Interviewer: The target is a bacterial bifunctional deaminase-reductase C-terminal domain-containing protein from unclassified Alphaproteobacteria.

Target sequence: MSQVRLFTATSLDGFVADSDGDSAWLEPYRQSMFTESGFLEGIGAVILGRRTFQMMQAFGEWPYVDKYAFILTSQEPSWLPLNSFYVTSGIVPAVQAARERTSKDIWVVGGAVTMESALDADLVDIVEICVTPRLIGSGLSMFNSLKRRQKLEFEGIQAFSDGLVKLRYEVVR

Starting nanobody, numbered sequentially: QVQLVETGGGLVQPGGSLRLSCTASGFTVPPYFMTWYRQAPGKQRELVAVIRISDGFTNYTDSVRGRFTISRDNTKNMVYLQMNSLKPEDTAVYYCNVNMLGSWGQGTQVTVSS

A model of the two together, with the target as the first chain:
């Protein structure tokens, strides 16, 4: 059965972006995170919140072309990438639709609200965090509004030559 | 670190052909995708074609399907975009990119004009 996965990067002190929402300090680590890790090969579908989708439109980059995509939004988008769908009814139907389309894993890309919704609905199987060798002192946390505490079980670690460390945890149910 | 170099652009008449090349270097392992994007003046950058390195899967945006072909040379870190039946609407700077790196090269200009 396909697993639902979170996969994101933070500073060593636990932030996904600085206070202004800027995450350019993550750029040097993208090769390790997305190329050397092998993460994308196991993913058949992605789920994105509306703001994450809008950011990708603004940057003109769509890296999910060999995957099904489900965009969580209350408004019909003016256009959709190939193999993409919009979902107005929340994270649970989006995950169900993704499982109907692929036997590979499902990546809940973000943002924070979307990842929190997936965790709060007991949908997430794997949490992977890429910890960068940066201290930024303050910023935006990965999670702010989880409705309940969740227990994780350590599964593994991968270190990279640029100092990135990927931590993999299973969600205990 | 990772370097991307695009070549092969030029001026061509409608109905003509061009072949673009992308050399990507600085990898420790083979990348997942290589992708062509284009950006016309005053427009957002848009995806054109993608190739998955492991198995050769390809995909295209609808406006170029059947006219453009992405391919790779397994013995070199090179990816090609064969562009046939070119139209004025294909005029743009063409960029190659490697999955989710976030940095872009200079690109290569393609101009389709009589």
């Amino acid at each position: 059965m396909s697993q639902v996965r979170l996969f994101t990067a933070t500073s060593l002190d636990g932030f996904v972006a600085d206070s202004d929402g800027d995450s350019a300090w993550l750029e040097p680590y993208r090769q390790s995170m997305f190329t050397e890790s092998g993460f994308l090969e196991g993913i058949g579908a992605v789920i994105l919140g509306r703001r994450t989708f809008q950011m990708m439109q603004a940057f003109g980059e769509w890296p999910y072309v060999d995957k099904y995509a489900f965009i969580l939004t209350s408004q019909e988008p003016s256009w959709l990438p190939l193999n993409s769908f919009y979902v107005t009814s929340g994270i649970v139907p989006a995950v169900q639709a993704a499982r109907e389309r692929t036997s590979k894993d499902i990546w809940v890309v973000g943002g924070a609200v979307t990842m929190e919704s997936a965790l709060d609905a007991d949908l997430v199987d794997i949490v992977e965090i890429c910890v960068t060798p940066r201290l930024i002192g303050s910023g935006l946390s990965m999670f702010n509004s989880l409705k309940r505490r969740q227990k994780l079980e350590f599964e593994g670690i991968q270190a990279f030559s640029d100092g990135l460390v990927k931590l993999r945890y299973e969600v205990v149910r | 670190q990772v370097q991307l170099v695009e070549t092969g652009g030029g001026l061509v008449q409608p109905g003509g052909s061009l072949r673009l090349s992308c050399t990507a270097s600085g990898f420790t392992v083979p990348p997942y995708f290589m992708t062509w994007y284009r950006q016309a003046p005053g427009k957002q950058r848009e995806l054109v074609a993608v190739i998955r390195i492991s198995d050769g899967f390809t995909n295209y945006t609808d406006s170029v399907r059947g006219r453009f072909t992405i391919s790779r040379d397994n013995t070199k870190n090179m990816v090609y975009l064969q562009m046939n039946s070119l139209k004025p609407e294909d005029t743009a700077v063409y960029y190659c990119n490697v999955n989710m790196l976030g940095s872009w090269g200079q690109g290569t200009q393609v101009t389709v004009s009589s």

Designer: Every structure and binding outcome here is computed, not measured.

Interviewer: The first variant combines Phe33Ser, Met100Phe and Gly102Ser. Binder Phe33 rests on target Val65 and Asp66, Met100 on target Phe34, Pro63, Tyr64 and Trp107, and Gly102 has no steady partner. Does it bind more or less avidly?

Designer: Much less, the prediction says. No reliable pose emerges, and no single swap can be blamed.

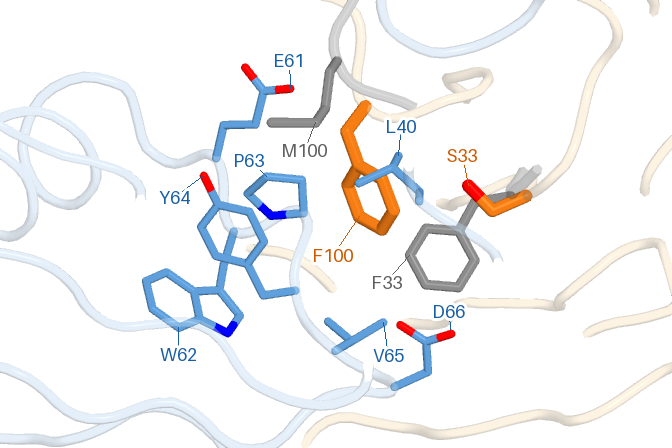
Met100Phe and Phe33Ser, overlaid on the earlier pose near target Pro63 to Asp66, with old side chains gray, new ones orange and target residues blue. Dashes in these pictures mark polar contacts in a single prediction; only those that persist from model to model count as bonds in the text.

Interviewer: Binder Val29, in CDR1, packs against target Thr35 and Glu36. Would Val29Ile leave binding unaffected?

Designer: No, predicted binding drops sharply, and the pose becomes uncertain. Perhaps there is no room for another carbon against that helix.

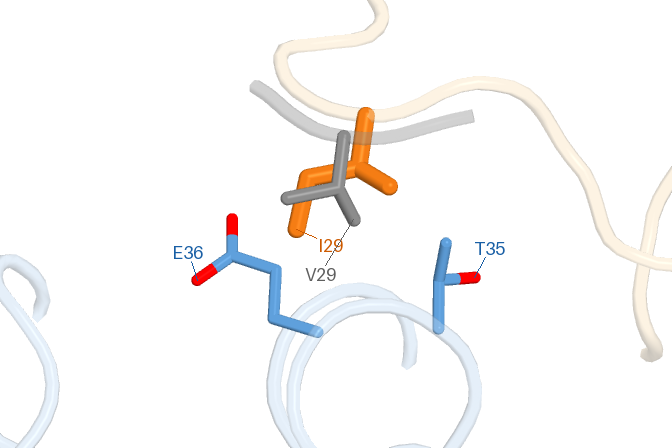
Val29Ile beside target Thr35 and Glu36.

Interviewer: Leu101, in CDR3, lies against target Arg30 and Gln31. Does binding survive Leu101Gln intact?

Designer: No, it is predicted to weaken greatly, with no settled pose. This design may depend on leucine's nonpolar packing there.

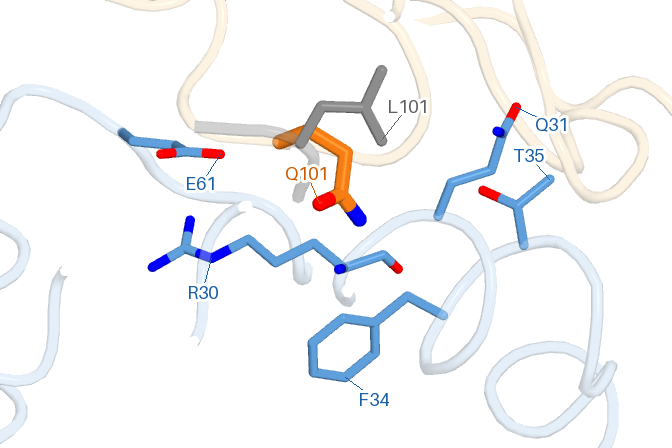
Leu101Gln, overlaid on the earlier pose near target Arg30 and Gln31.

Interviewer: Phe57, in CDR2, leans on target Asp66. Can Phe57Trp out-bind the baseline?

Designer: Yes, in the model, so it becomes the baseline. Tryptophan reaches target Val65 as well as Asp66, although binder Leu47 loses Val65. The larger ring probably covers this loop better.

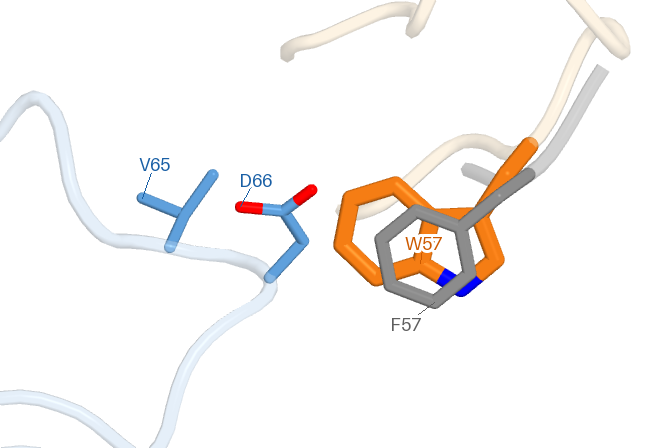
Phe57Trp beside target Val65 and Asp66.

Interviewer: Binder Phe27 only grazes target Gln31. How is binding affected by Phe27Leu?

Designer: Positively, by prediction, and the swap stays. Leucine also just grazes Gln31, and binder Met100 loses a contact with target Leu40, so the contacts don't explain the gain.

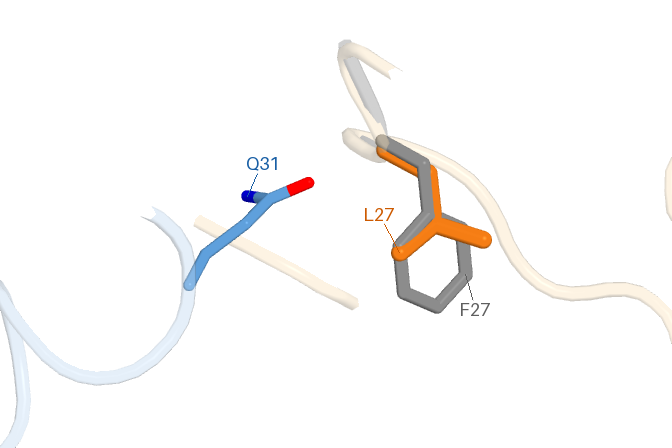
Phe27Leu beside target Gln31.

Interviewer: Binder Asn97 hardly reaches target Glu61. Is Asn97Arg a gain, loss or wash?

Designer: A predicted wash, so it isn't kept. Arginine forms a salt bridge with Glu61, binder Leu47 regains Val65, and the backbones of Met100 and Gly102 hydrogen-bond to target Glu61 and Glu27 respectively. The cost of stripping water from these polar groups may cancel the benefit.

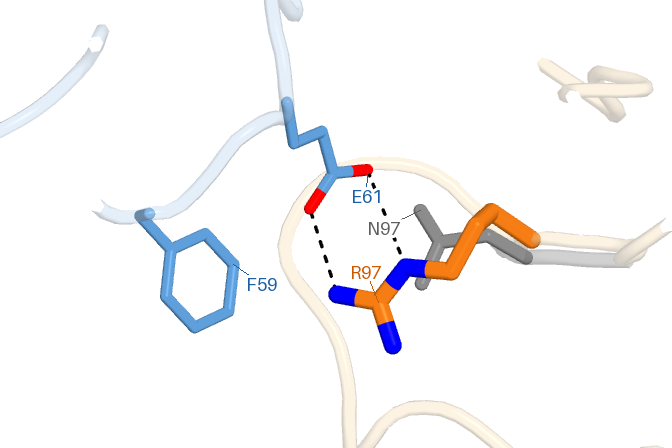
Asn97Arg near target Phe59 and Glu61.

Interviewer: Next come Pro30Val, Tyr32Phe and Phe33Tyr. Binder Pro30 brushes target Thr35, and Phe33 sits on Val65 and Asp66. Tyr32 packs against target Leu40, Glu41 and Asp66 and hydrogen-bonds to Asp66 and Lys67. More avid or less?

Designer: Far less, it seems from the model, which finds no dependable pose. Losing Tyr32's hydroxyl is a plausible cause, but it isn't tested alone.

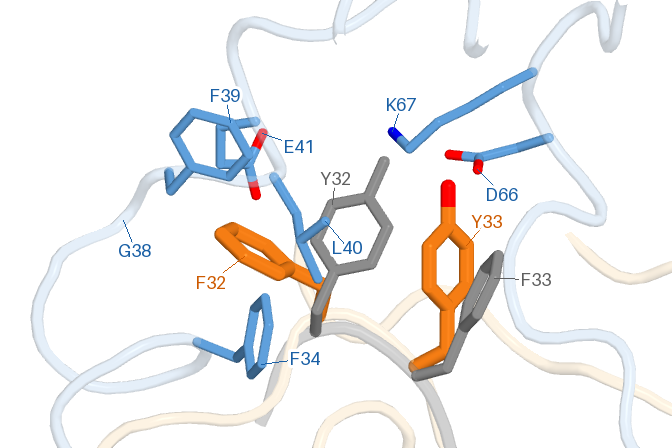
Tyr32Phe and Phe33Tyr, overlaid on the earlier pose near target Leu40, Glu41, Asp66 and Lys67.

Interviewer: Binder Met100 fills the pocket around target Phe34, Leu101 meets target Arg30 and Gln31, and Gly102 skims Arg30. Would Met100Ser, Leu101Glu and Gly102Trp leave binding unaffected?

Designer: No, computed binding falls steeply and the placement is unclear. Serine would leave that hydrophobic pocket mostly empty, though either other swap could contribute.

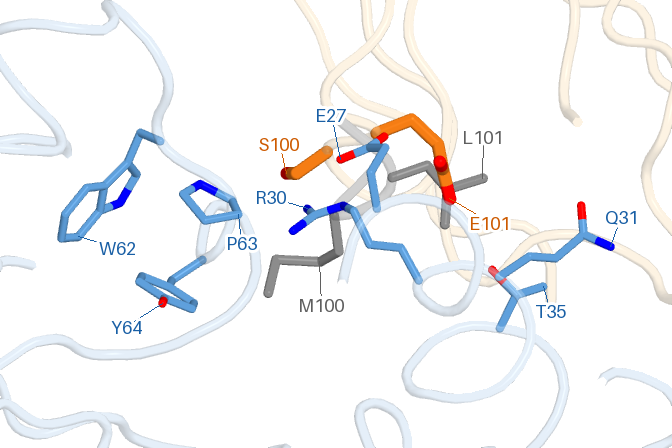
Met100Ser and Leu101Glu near target Arg30, Gln31, Pro63 and Tyr64.

Interviewer: Binder Leu27 grazes target Gln31, Thr28 hydrogen-bonds to Glu36 and, through its backbone, Gln31, and Ser54 lightly touches target Glu41. Does binding survive Leu27Tyr, Thr28Leu and Ser54Lys?

Designer: No, it is expected to weaken badly, with no trustworthy pose. Leucine cannot make threonine's side-chain hydrogen bond, which may be part of the reason.

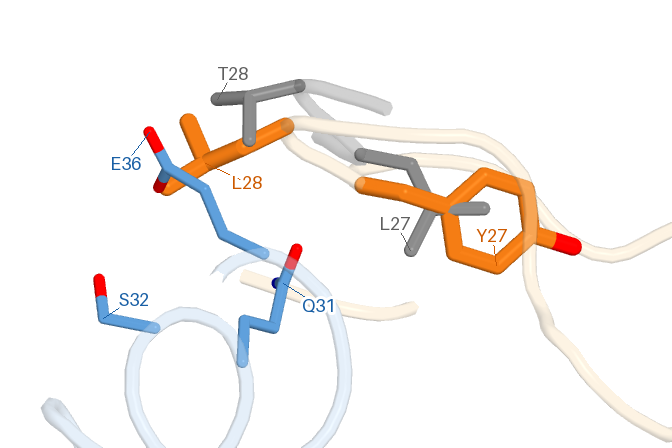
Thr28Leu and Leu27Tyr near target Gln31 and Glu36.

Interviewer: Can Met100Phe alone, replacing the methionine against target Phe34, Pro63, Tyr64 and Trp107, out-bind the baseline?

Designer: No, its predicted binding falls short. The ring keeps those partners and adds target Leu40, while its backbone hydrogen-bonds to Arg30. The contacts don't account for the loss, though a rigid ring might fit awkwardly in this version of the loop.

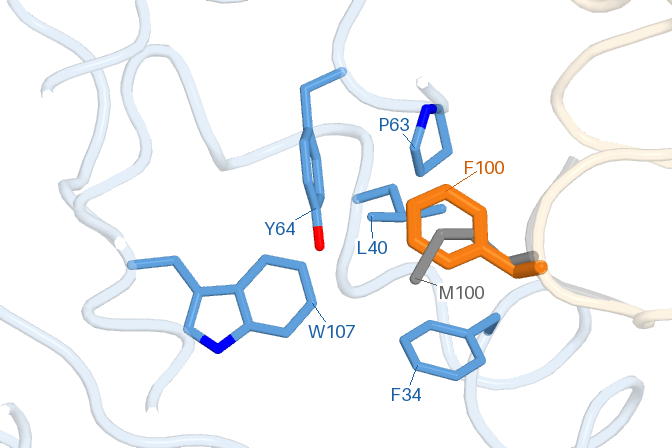
Met100Phe among target Phe34, Leu40, Pro63, Tyr64 and Trp107.

Interviewer: How is binding affected by Phe33Leu, where the binder's ring covers target Val65 and Asp66?

Designer: Positively in the model, giving a new baseline. Leucine keeps only Asp66, binder Trp57 also lets go of Val65, and Met100's backbone gains a hydrogen bond to target Arg30. A smaller side chain may let the neighbouring loops settle better.

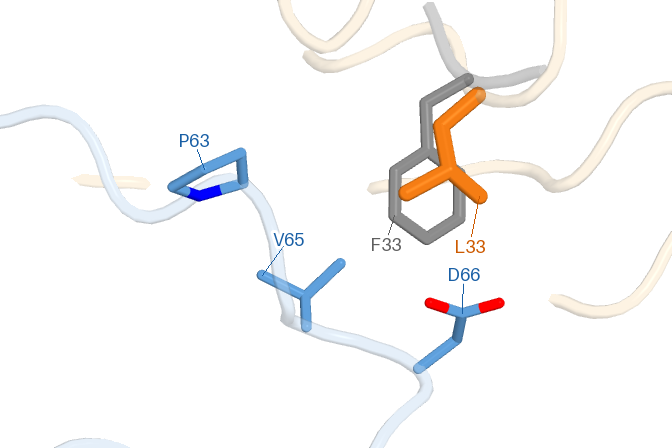
Phe33Leu near target Pro63, Val65 and Asp66.

Interviewer: Now Asn97Arg, Asn99Pro and Met100Phe together. Binder Asn97 is just within reach of target Glu61, Asn99 touches Pro63 and hydrogen-bonds to its backbone, and Met100 occupies the pocket. Gain, loss or wash?

Designer: A predicted gain, and all three carry forward. Arg97 bridges to Glu61 and packs against target Phe59, Pro99 rests on Pro63, and Phe100 adds Leu40 but loses the Arg30 bond. Binder Ser54, Gly102 and Trp104 gain hydrogen bonds to target Glu41, Glu27 and Phe59's backbone, respectively. Proline may shape CDR3 to suit two swaps that didn't help singly, but it is never isolated, and Leu33 is now present too.

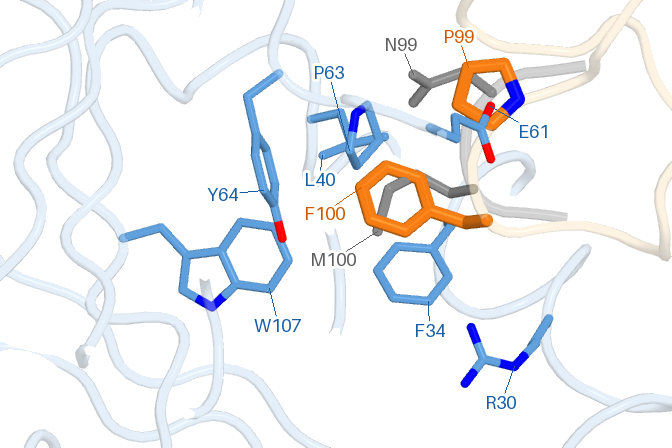
Met100Phe and Asn99Pro near target Phe34, Leu40, Pro63 and Tyr64.

Interviewer: Binder Leu27 still barely meets target Gln31. With the reversal Leu27Phe, is binding more or less avid?

Designer: Apparently neither, as modelled, so leucine stays. The ring packs against Gln31, but binder Thr28 loses a hydrogen bond to that residue and Ser54 loses its bond to Glu41. Leucine's earlier advantage seems to depend on context.

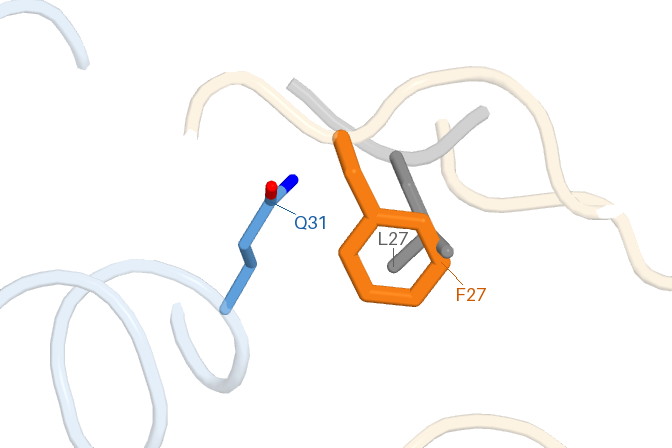
Leu27Phe beside target Gln31.

Interviewer: Binder Pro31 skims target Thr35, Leu33 lies on Asp66, and Val98 skims Glu61. Would Pro31Met, Leu33Lys and Val98Leu leave binding unaffected?

Designer: No, predicted binding plunges, and no pose is convincing. Burying lysine's charge or loosening CDR1 could be responsible, but the effects can't be separated.

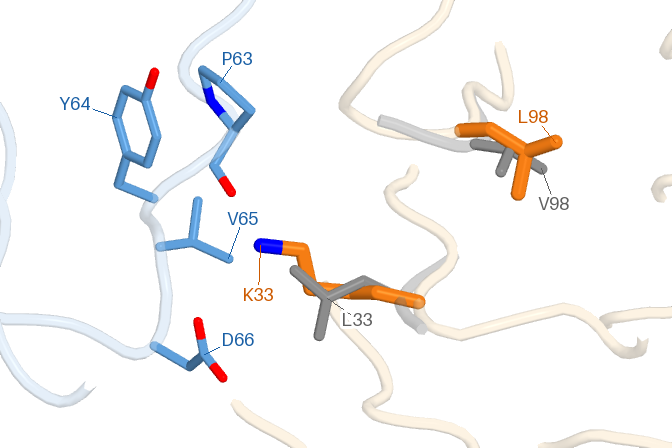
Leu33Lys and Val98Leu, overlaid on the earlier pose near target Pro63 to Asp66.

Interviewer: Arg52, in CDR2, forms a salt bridge with target Asp66. Does binding survive Arg52Tyr intact?

Designer: No, it weakens greatly in the prediction. Tyrosine touches and hydrogen-bonds to Asp66, and binder Leu33 picks up Val65, but Ser54, Trp57 and Arg97 each lose a contact. Asp66 probably needs a positive partner.

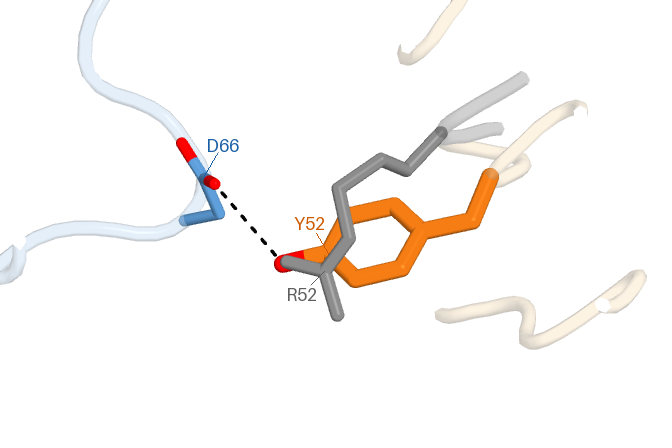
Arg52Tyr beside target Asp66.

Interviewer: The binder's own Thr35 lightly contacts target Glu61. Can Thr35Arg out-bind the baseline?

Designer: No, it is predicted to fall far short. The arginine bridges to Glu61 and hydrogen-bonds to target Trp62's backbone, and binder Tyr32 gains packing on Lys67. But Arg97 no longer packs against Phe59 or Glu61, and Pro99 leaves Pro63. A second arginine probably crowds CDR3.

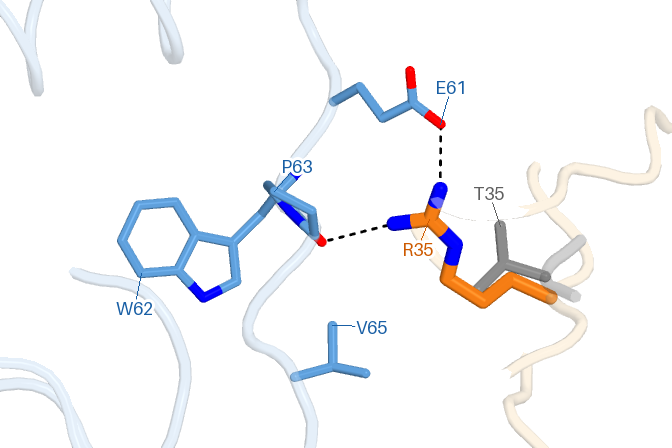
Thr35Arg near target Glu61, Trp62 and Pro63.

Interviewer: Binder Phe100 touches target Phe34, Leu40, Pro63, Tyr64 and Trp107. How is binding affected by Phe100His?

Designer: It isn't, really, in the model, and phenylalanine stays. Histidine keeps every partner except Leu40, suggesting that a smaller, more polar ring fills the pocket adequately.

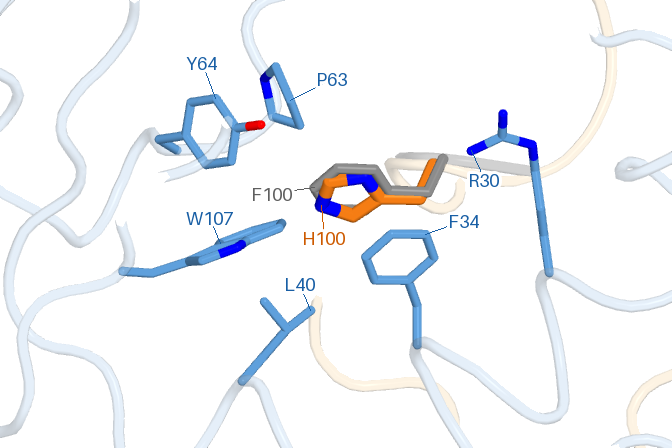
Phe100His among target Phe34, Leu40, Pro63, Tyr64 and Trp107.

Interviewer: Binder Leu101 still lies against target Arg30 and Gln31. Is Leu101Gln on this baseline a gain, loss or wash?

Designer: A predicted wash, so leucine remains. Glutamine packs against both residues. The same swap was very damaging in the starting design, so the stronger modelled interface may rely less on this position.

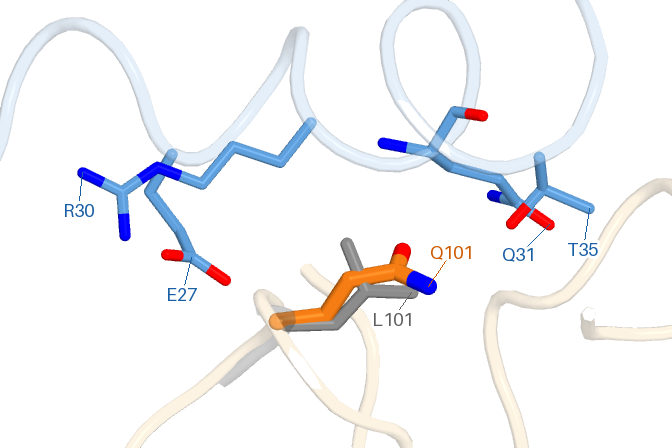
Leu101Gln near target Arg30 and Gln31.

Interviewer: Which design comes out best?

Designer: The one carrying Phe27Leu, Phe33Leu, Phe57Trp, Asn97Arg, Asn99Pro and Met100Phe. It has a confident pose and is predicted to bind far better than the start.

Its sequence: QVQLVETGGGLVQPGGSLRLSCTASGLTVPPYLMTWYRQAPGKQRELVAVIRISDGWTNYTDSVRGRFTISRDNTKNMVYLQMNSLKPEDTAVYYCRVPFLGSWGQGTQVTVSS

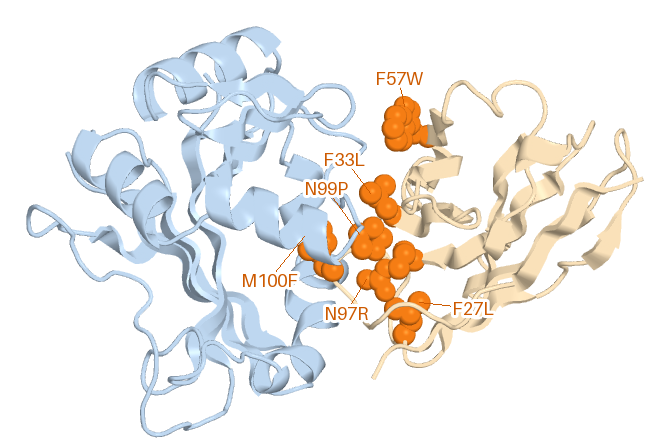
The final complex, with the target pale blue, the binder pale orange and changed side chains as orange spheres.

Interviewer: What does this target want from a binder?

Designer: The predictions favor a sizeable, uncharged side chain at binder position 100, in the pocket formed by target Phe34, Pro63, Tyr64 and Trp107. Phenylalanine or histidine serves alongside Arg97 and Pro99, while methionine beats phenylalanine in an earlier design without them.

Around target Asp66, they favor binder Arg52 for charge pairing, with Leu33 and Trp57 for packing. Binder Tyr32 supplies hydrogen bonds there, though it is never changed alone. Target Glu61 suits one arginine, at binder position 97, as part of the combined CDR3 change. Against the target's helix, compact Val29 is preferred, and Leu101 is the safer choice across designs.

They argue against enlarging Val29, replacing Arg52 with tyrosine, or adding a second arginine at binder position 35. Extra contacts alone don't ensure better predicted binding, and a swap's value can shift as the rest of the binder changes.